Side-chain swaps in an antibody Fv against ribonuclease P protein

The target was the ribonuclease P protein component of Leuconostoc mesenteroides subsp. mesenteroides.

Target sequence: MRKTFRIKKPEEFQHVFNKHRSVANKYFIVYQMDKPEQKHFRVGLSVSKKVGKAHERVWVKRRIRQSLLELKPELPQELDLLVIARPAAAHRSQKFLKNQMIHVLKLAKILKEENE

Starting Fv, numbered sequentially along its heavy (H:) and light (L:) chains: VH: QVQLVQSGAEVKKPGSSVKVSCKASGGSFDNVEISWVRQAPGQGLEYLGEVLPILDMKNYNKKFKGRVTITADKSTSTAYMELSSLRSEDTAVYYCARNDLPTEDSLEPKLYWGQGTMVTVSS VL: DVVMTQSPLSLPVTLGQPASISCRSSQSLLDIGGNNYLNWFQQRPGQSPRRLIYKASNRASGVPDRFSGSGSGTDFTLKISRVEAEDVGVYYCMQYDDYPITFGQGTKLEIK

Predicted starting complex, target first:
């Protein structure tokens, strides 16, 4: 995922958290913030230290980034996301984590509900 | 059932500090927000700030100009609020509140309140 | 800060009659997904607050169906279809759309 799609500064993470627009599933917590006139969505990622050692947390981050990249055409562009991986996300396949990302983003009403 | 138990009432002098604890039973701290709200006698509710323990991320109401410090200890499931440089207008009941984020099992966010802690500031 | 303005601040009501409390926000609480980030709380005498309504119109679990919330954007209403003795207390609206969280002044509901 390109550097311009990432939220890196603590202040910007704080801004998304300040909106209190959040949901969770067993694997992820998502905060969202409307960003009028923003050209593309941005994502701040964090992984609970209980997921594992540094390399395990990096692995989970990469899977989250890949999942969001694959979902990019369906995501609103005027949006900042804060995605937090919970301990249960440890040792899960790419396919599993993507499915759980889709699920939590639907709970957040960021992705549309599935049609018939 | 989730319960929040706060530390007991305190009487303090102006200029001192108070630290109120809020112990949660039930559940983990990794999908919750812990907020602090106060209520002066006969007055409305006032937000002090919050913590998201999974990231140790905090919000503070700027009205208090850095006098509020909010922390959480995940190993004991306890949140703390410390208010420094106390004045008589800080006399209030202080509440903690636990917000369990919406999940796949319940789209309703769950919100639990502590019993309140009376802090009296008098000279 | 987002200013939340309630009216009335005092609401005497006859048992069994309807009650209505208004809350206005200094900015819209509506997101692009159609959610309004407004809660209603009840605080009975001597008790901690209790949430009645979340996201403007959703009744919290265990809250009687005589309580309902409506409105969107900047204007919100809490209604009690038939007031009961146990409904005595102070009612607050609260926004959580923007930092810091702010409350309305409170509406004291009393039985005539």
């Amino acid at each position: 995922m390109r550097k311009t799609f990432r939220i890196k500064k603590p202040e910007e993470f704080q801004h998304v958290f300040n909106k209190h627009r959040s949901v969770a599933n067993k694997y992820f917590i998502v905060y969202q913030m409307d960003k009028p006139e923003q050209k593309h969505f941005r994502v701040g990622l964090s992984v609970s230290k209980k997921v594992g050692k540094a390399h395990e947390r990096v692995w989970v981050k990469r899977r989250i980034r890949q999942s969001l990249l694959e979902l990019k055409p369906e995501l609103p562009q005027e949006l900042d996301l804060l995605v937090i991986a919970r301990p249960a996300a440890a040792h899960r396949s790419q396919k599993f984590l993507k499915n759980q990302m889709i699920h939590v983003l639907k709970l957040a009403k960021i992705l549309k509900e599935e049609n018939e | 059932q989730v319960q929040l138990v706060q530390s007991g009432a305190e009487v303090k002098k102006p200029g001192s500090s108070v630290k109120v604890s809020c112990k949660a039973s039930g559940g983990s701290f990794d999908n919750v927000e812990i907020s602090w709200v106060r209520q002066a006698p006969g007055q409305g509710l006032e937000y002090l700030g919050e913590v998201l323990p999974i990231l140790d991320m905090k919000n503070y109401n700027k009205k208090f100009k850095g006098r509020v410090t909010i922390t959480a200890d995940k190993s004991t499931s306890t949140a703390y609020m410390e208010l420094s440089s106390l004045r008589s207008e800080d006399t209030a009941v202080y509440y903690c509140a636990r917000n369990d984020l919406p999940t796949e099992d319940s789209l309703e966010p769950k919100l639990y309140w502590g019993q309140g802690t009376m802090v009296t500031v008098s000279s | 800060d987002v200013v939340m303005t309630q009216s009335p601040l005092s609401l005497p009501v006859t048992l069994g009659q309807p009650a209505s409390i208004s809350c206005r926000s200094s900015q819209s609480l509506l997101d692009i997904g159609g959610n309004n980030y407004l809660n209603w709380f009840q605080q009975r005498p001597g008790q901690s607050p209790r949430r009645l309504i979340y996201k403007a119109s959703n009744r919290a679990s265990g809250v009687p169906d005589r309580f309902s919330g409506s409105g969107s954007g900047t204007d919100f209403t809490l209604k009690i279809s038939r007031v009961e003795a146990e409904d005595v207390g102070v009612y607050y609206c609260m926004q959580y759309d923007d930092y810091p969280i702010t409350f309305g002044q409170g509406t004291k509901l009393e039985i005539k």

All structures and outcomes here were predicted by a computer model, and none was tested experimentally.

The first trial, L:D97Q, replaced an aspartate that formed salt bridges with the target's Lys19 and Arg21 (target residues carry no prefix). Our model estimated that the swap boosted binding, and this variant became the working design. Glutamine kept a backbone hydrogen bond to Lys19 and hydrogen-bonded to Arg21, suggesting that this basic patch did not need a countercharge here.

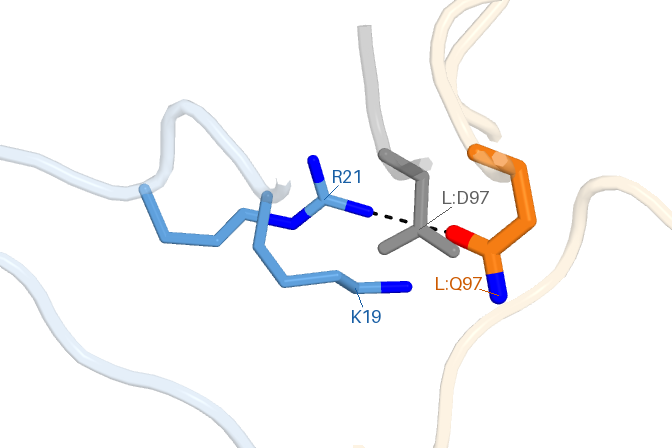
L:D97Q beside target Lys19 and Arg21, with the old side chain gray, the new one orange and target residues blue. The close-ups each come from a single predicted structure, whose polar contacts are dashed; the text goes by what most predictions agree on, which may be fewer bonds.

H:E33Q+L:Y37D changed a glutamate that touched Phe17 and hydrogen-bonded to Tyr31, and a tyrosine that lay against Arg21 and hydrogen-bonded to it. The pair was predicted to leave the Fv binding far less tightly and was dropped. H:Gln33 only grazed the target, and L:Asp37 made no stable contact. Either loss could have been responsible.

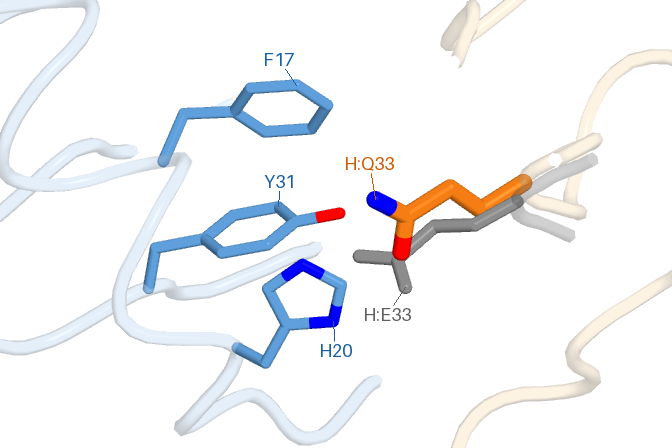
H:E33Q with target Phe17, His20 and Tyr31.

L:Y99T removed a ring that rested on Asn18. Modeling suggested that the Fv retained about the same affinity, so the working design stood. Threonine scarcely reached Asn18, implying that the ring had contributed little.

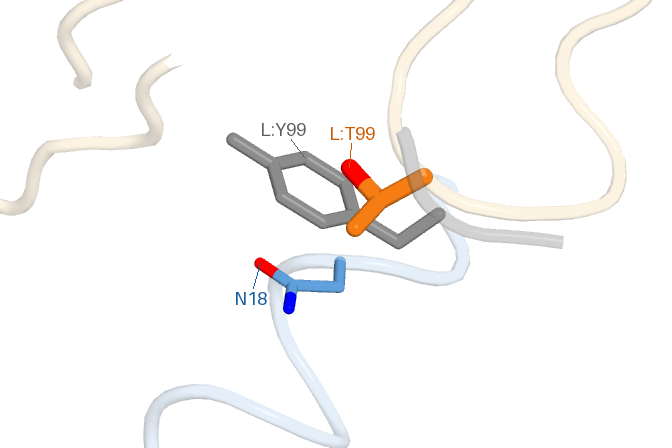
L:Y99T with target Asn18.

L:I32L altered a residue lying against Asp34 and Pro36. Our model estimated essentially no change in binding, and isoleucine stayed. Leucine kept both contacts and added a backbone hydrogen bond to Asp34, so the two isomers seemed interchangeable.

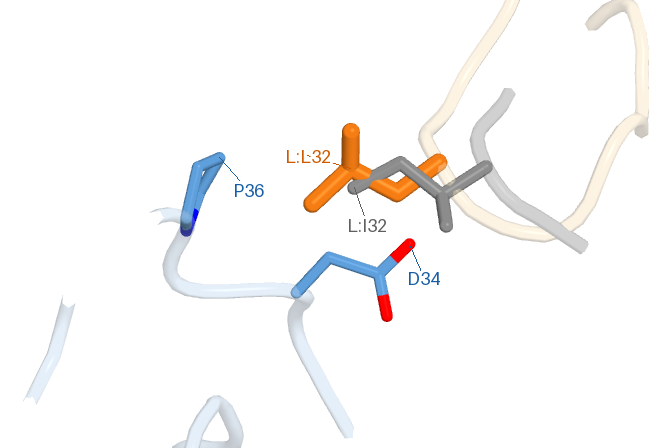
L:I32L with target Asp34 and Pro36.

H:L52Y+L:Y37L replaced the leucine against Phe17 and Tyr31, along with the tyrosine holding Arg21. Predicted binding was far weaker, and both swaps were discarded. The model could not place the Fv reliably, leaving no contacts to interpret. Crowding by the larger H:Tyr52 and loss of the bond to Arg21 were both plausible causes.

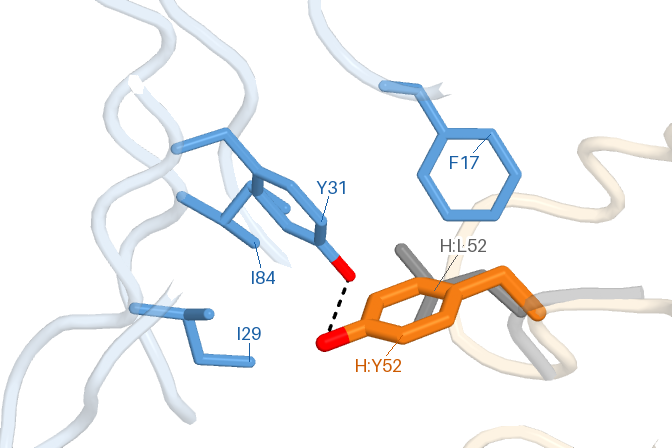
H:L52Y with target Phe17, Ile29, Tyr31 and Ile84.

H:N31E+L:I32Y changed an asparagine touching Arg86 and the isoleucine beside Asp34 and Pro36. Modeling suggested that the Fv lost affinity, so neither swap was kept. H:Glu31 gained a salt bridge to Arg86 and touched Ile29, but H:Ile54 lost its packing against both, while L:Tyr32 touched only Asp34. The new charge pair may not have repaid the lost packing.

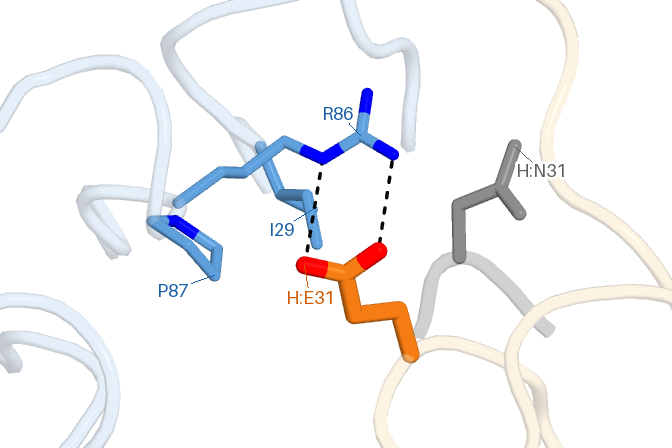
H:N31E with target Ile29, Arg86 and Pro87.

H:L101M exchanged a leucine that contacted Ser22 and Ile29. Our model estimated that this strengthened binding, and it entered the working design. Methionine kept those partners and also reached Ala24 and Tyr31. Its longer, unbranched side chain probably fitted the surface of the target's strands more closely.

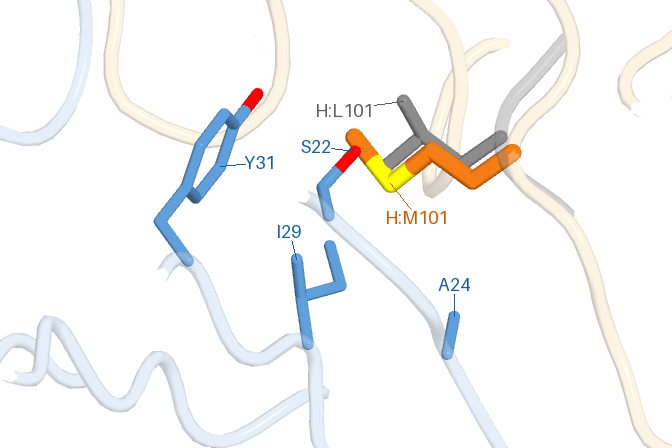
H:L101M with target Ser22, Ala24, Ile29 and Tyr31.

L:G33D added a side chain where glycine had only brushed Asp34. The Fv was predicted to bind about as tightly, and glycine remained. Aspartate hardly met Arg21, so its charge apparently found no useful partner.

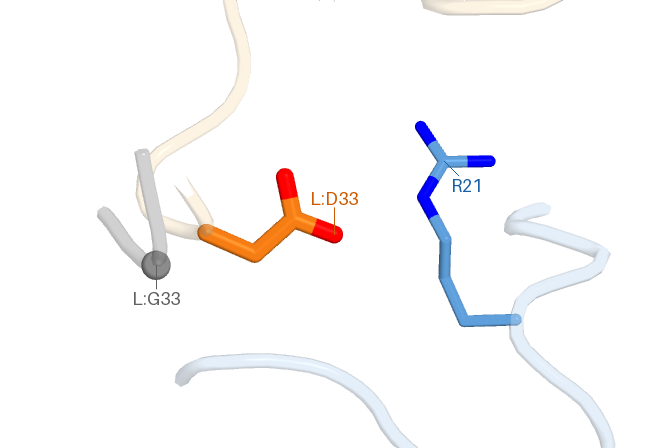
L:G33D with target Arg21.

L:Y37W+L:Q97D replaced two residues that hydrogen-bonded to Arg21. Modeling suggested a loss of affinity, and the pair was set aside. Tryptophan lay against Arg21 without a hydrogen bond, while aspartate restored the salt bridges to Lys19 and Arg21. Undoing the first trial probably contributed, leaving tryptophan's share uncertain.

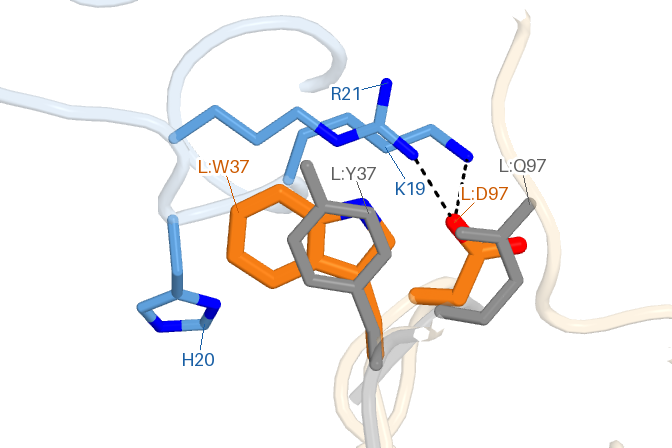
L:Y37W+L:Q97D with target Lys19, His20 and Arg21.

H:L55R+L:Y37F changed the leucine against Ser46 and Ile84 and removed the hydroxyl from the tyrosine at Arg21. The variant was predicted to bind much less tightly and was rejected. No dependable binding geometry emerged. A long, charged arginine might have fitted poorly beside nonpolar Ile84, but the missing hydroxyl could also have mattered.

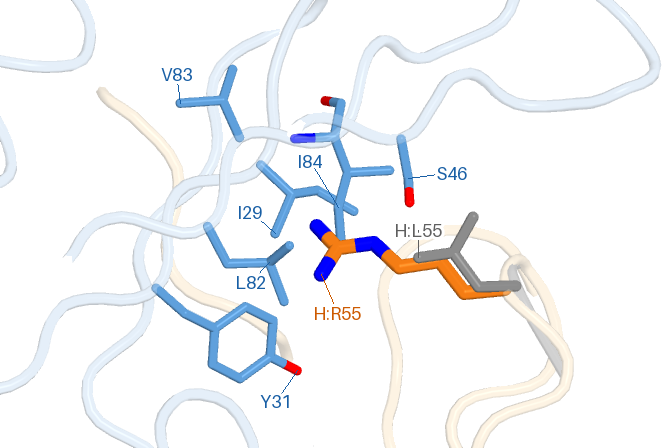
H:L55R, superimposed on the working design's pose, with target Ile29, Tyr31, Ser46 and Ile84.

H:E50L replaced a glutamate that touched Phe17 and His20 and hydrogen-bonded to the latter. Our model estimated diminished binding, so glutamate stayed. Leucine kept only the Phe17 contact. Its nonpolar side chain could not bond to His20, and a new bond from H:Glu33 to that histidine apparently did not compensate.

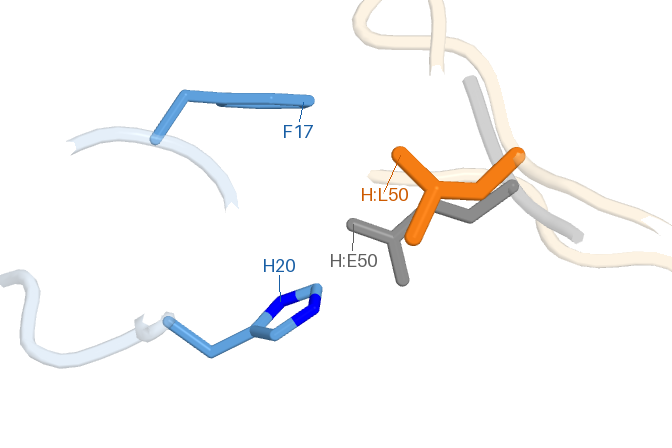
H:E50L with target Phe17 and His20.

H:E33I+L:D31S removed the glutamate at Phe17 and Tyr31, and an aspartate that formed a salt bridge with Arg21 while lying near the like-charged Asp34. Modeled affinity fell sharply, and the working design was unchanged. Both new residues made only glancing contact, and H:Glu50 and H:Ile54 lost their packing against Phe17 and Ile84, respectively. The missing salt bridge may have mattered, although its effect was not isolated.

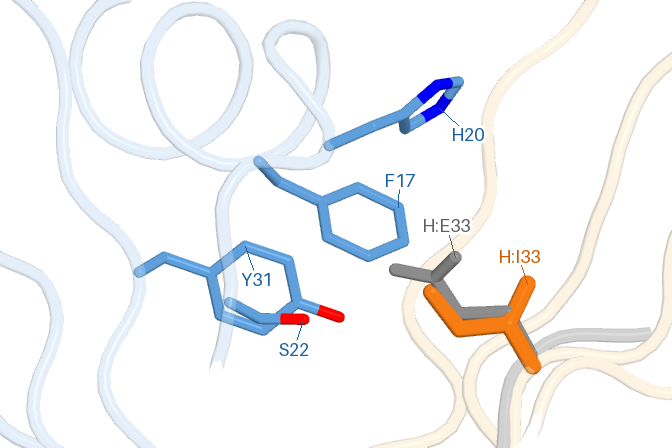
H:E33I with target Phe17, His20, Ser22 and Tyr31.

H:E104H+L:Q97D changed a glutamate resting on His103 and the glutamine bonded to Lys19 and Arg21. Modeling suggested that the Fv lost much affinity, so neither swap was carried forward. Histidine merely skimmed His103 and Leu107, and aspartate formed a salt bridge with Lys19 alone. Weaker contact at His103 may have compounded the cost of restoring aspartate.

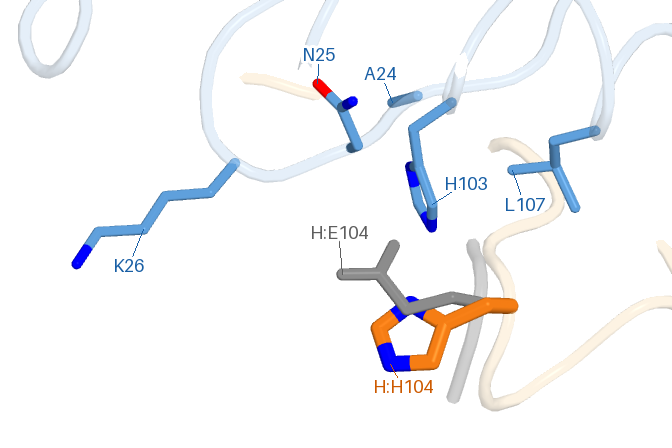
H:E104H with target Asn25, His103 and Leu107.

H:L55I+L:Y99S exchanged the leucine at Ser46 and Ile84 and the tyrosine at Asn18. Our model estimated that the pair boosted binding, and both joined the working design. Each new residue kept its predecessor's partners, so the contacts did not explain the gain or show which swap supplied it.

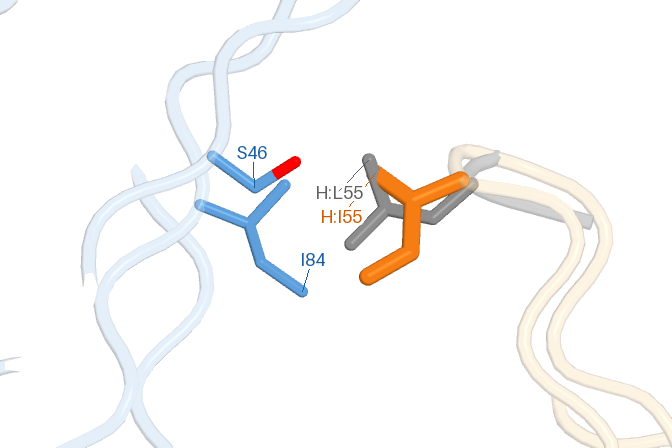
H:L55I with target Ser46 and Ile84.

H:E33T+L:G33Q replaced the glutamate contacting Phe17 and Tyr31 and the glycine near Asp34. The Fv was predicted to bind more tightly, and both swaps were kept. Threonine only grazed Tyr31, whereas glutamine hydrogen-bonded to the target's Gln32 and to the backbone of Ala108 and Lys109. These bonds may have outweighed the one lost at Tyr31, though neither swap was tried alone.

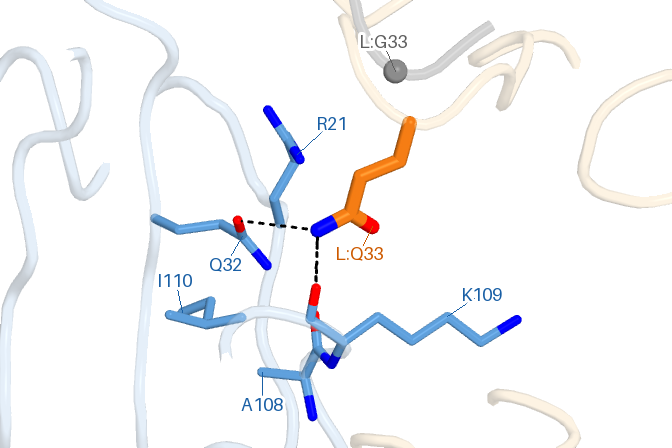
L:G33Q with target Gln32, Ala108 and Lys109.

L:I32S+L:Q97W changed an isoleucine lying against Asp34 and a glutamine that by now made only its backbone hydrogen bond to Lys19. Modeling suggested that affinity was about the same, and the pair was not adopted. Serine traded packing for an additional hydrogen bond to Asp34. Both positions kept their backbone bonds, which might explain their tolerance of such different side chains.

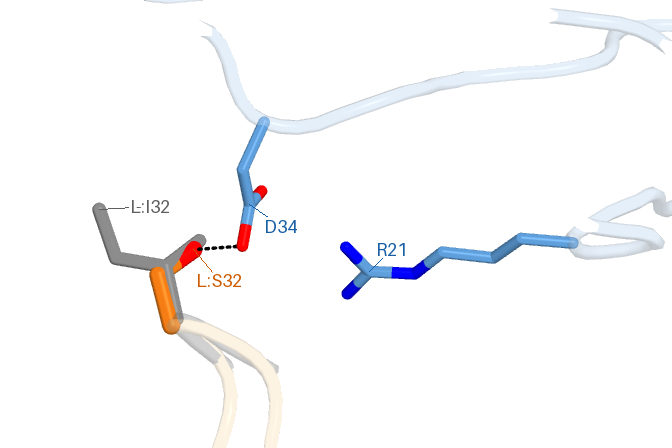
L:I32S with target Arg21 and Asp34.

The best design carried H:E33T+H:L55I+H:L101M+L:G33Q+L:D97Q+L:Y99S. It was predicted to bind far more tightly than the starting Fv, with a confidently modeled interface.

Final sequence: VH: QVQLVQSGAEVKKPGSSVKVSCKASGGSFDNVTISWVRQAPGQGLEYLGEVLPIIDMKNYNKKFKGRVTITADKSTSTAYMELSSLRSEDTAVYYCARNDMPTEDSLEPKLYWGQGTMVTVSS VL: DVVMTQSPLSLPVTLGQPASISCRSSQSLLDIQGNNYLNWFQQRPGQSPRRLIYKASNRASGVPDRFSGSGSGTDFTLKISRVEAEDVGVYYCMQYQDSPITFGQGTKLEIK

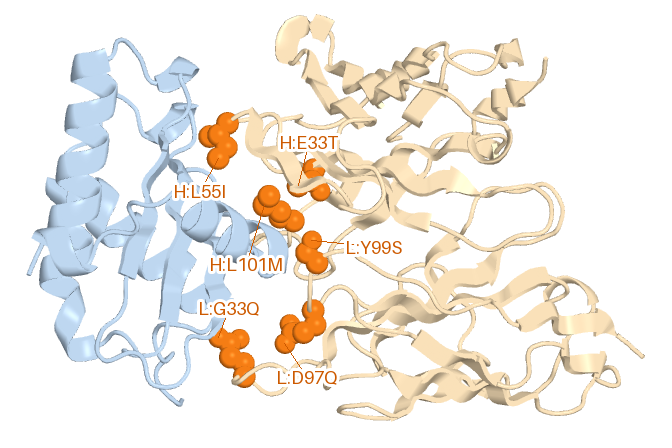
The final complex, with the target pale blue, the Fv pale orange and side chains that differ from the start as orange spheres.

Overall, the predictions favored aliphatic and methionine side chains over the target's Phe17, Ile29, Tyr31 and Ile84, supplied by H:Leu52, H:Ile54, H:Ile55, H:Met57 and H:Met101. Around this nonpolar patch they favored well-placed polar groups: H:Glu50 at His20, L:Tyr37 and L:Asp31 at Arg21, and L:Gln33, introduced together with the small H:Thr33, at Gln32 and the nearby backbone. H:Pro102 bonded to the Ala24 backbone, and H:Glu104 rested on His103. Neutral glutamine was preferred to aspartate at L:97 despite its basic neighbors, and a small polar residue sufficed at L:99.

The predictions argued most directly against leucine at H:50 and aspartate at L:97. Every replacement of L:Tyr37 also came with weaker predicted binding, as did tyrosine at H:52 or L:32, arginine at H:55, glutamate at H:31, glutamine or isoleucine at H:33, histidine at H:104 and serine at L:31. Those cautions were less certain, because each rested on paired swaps.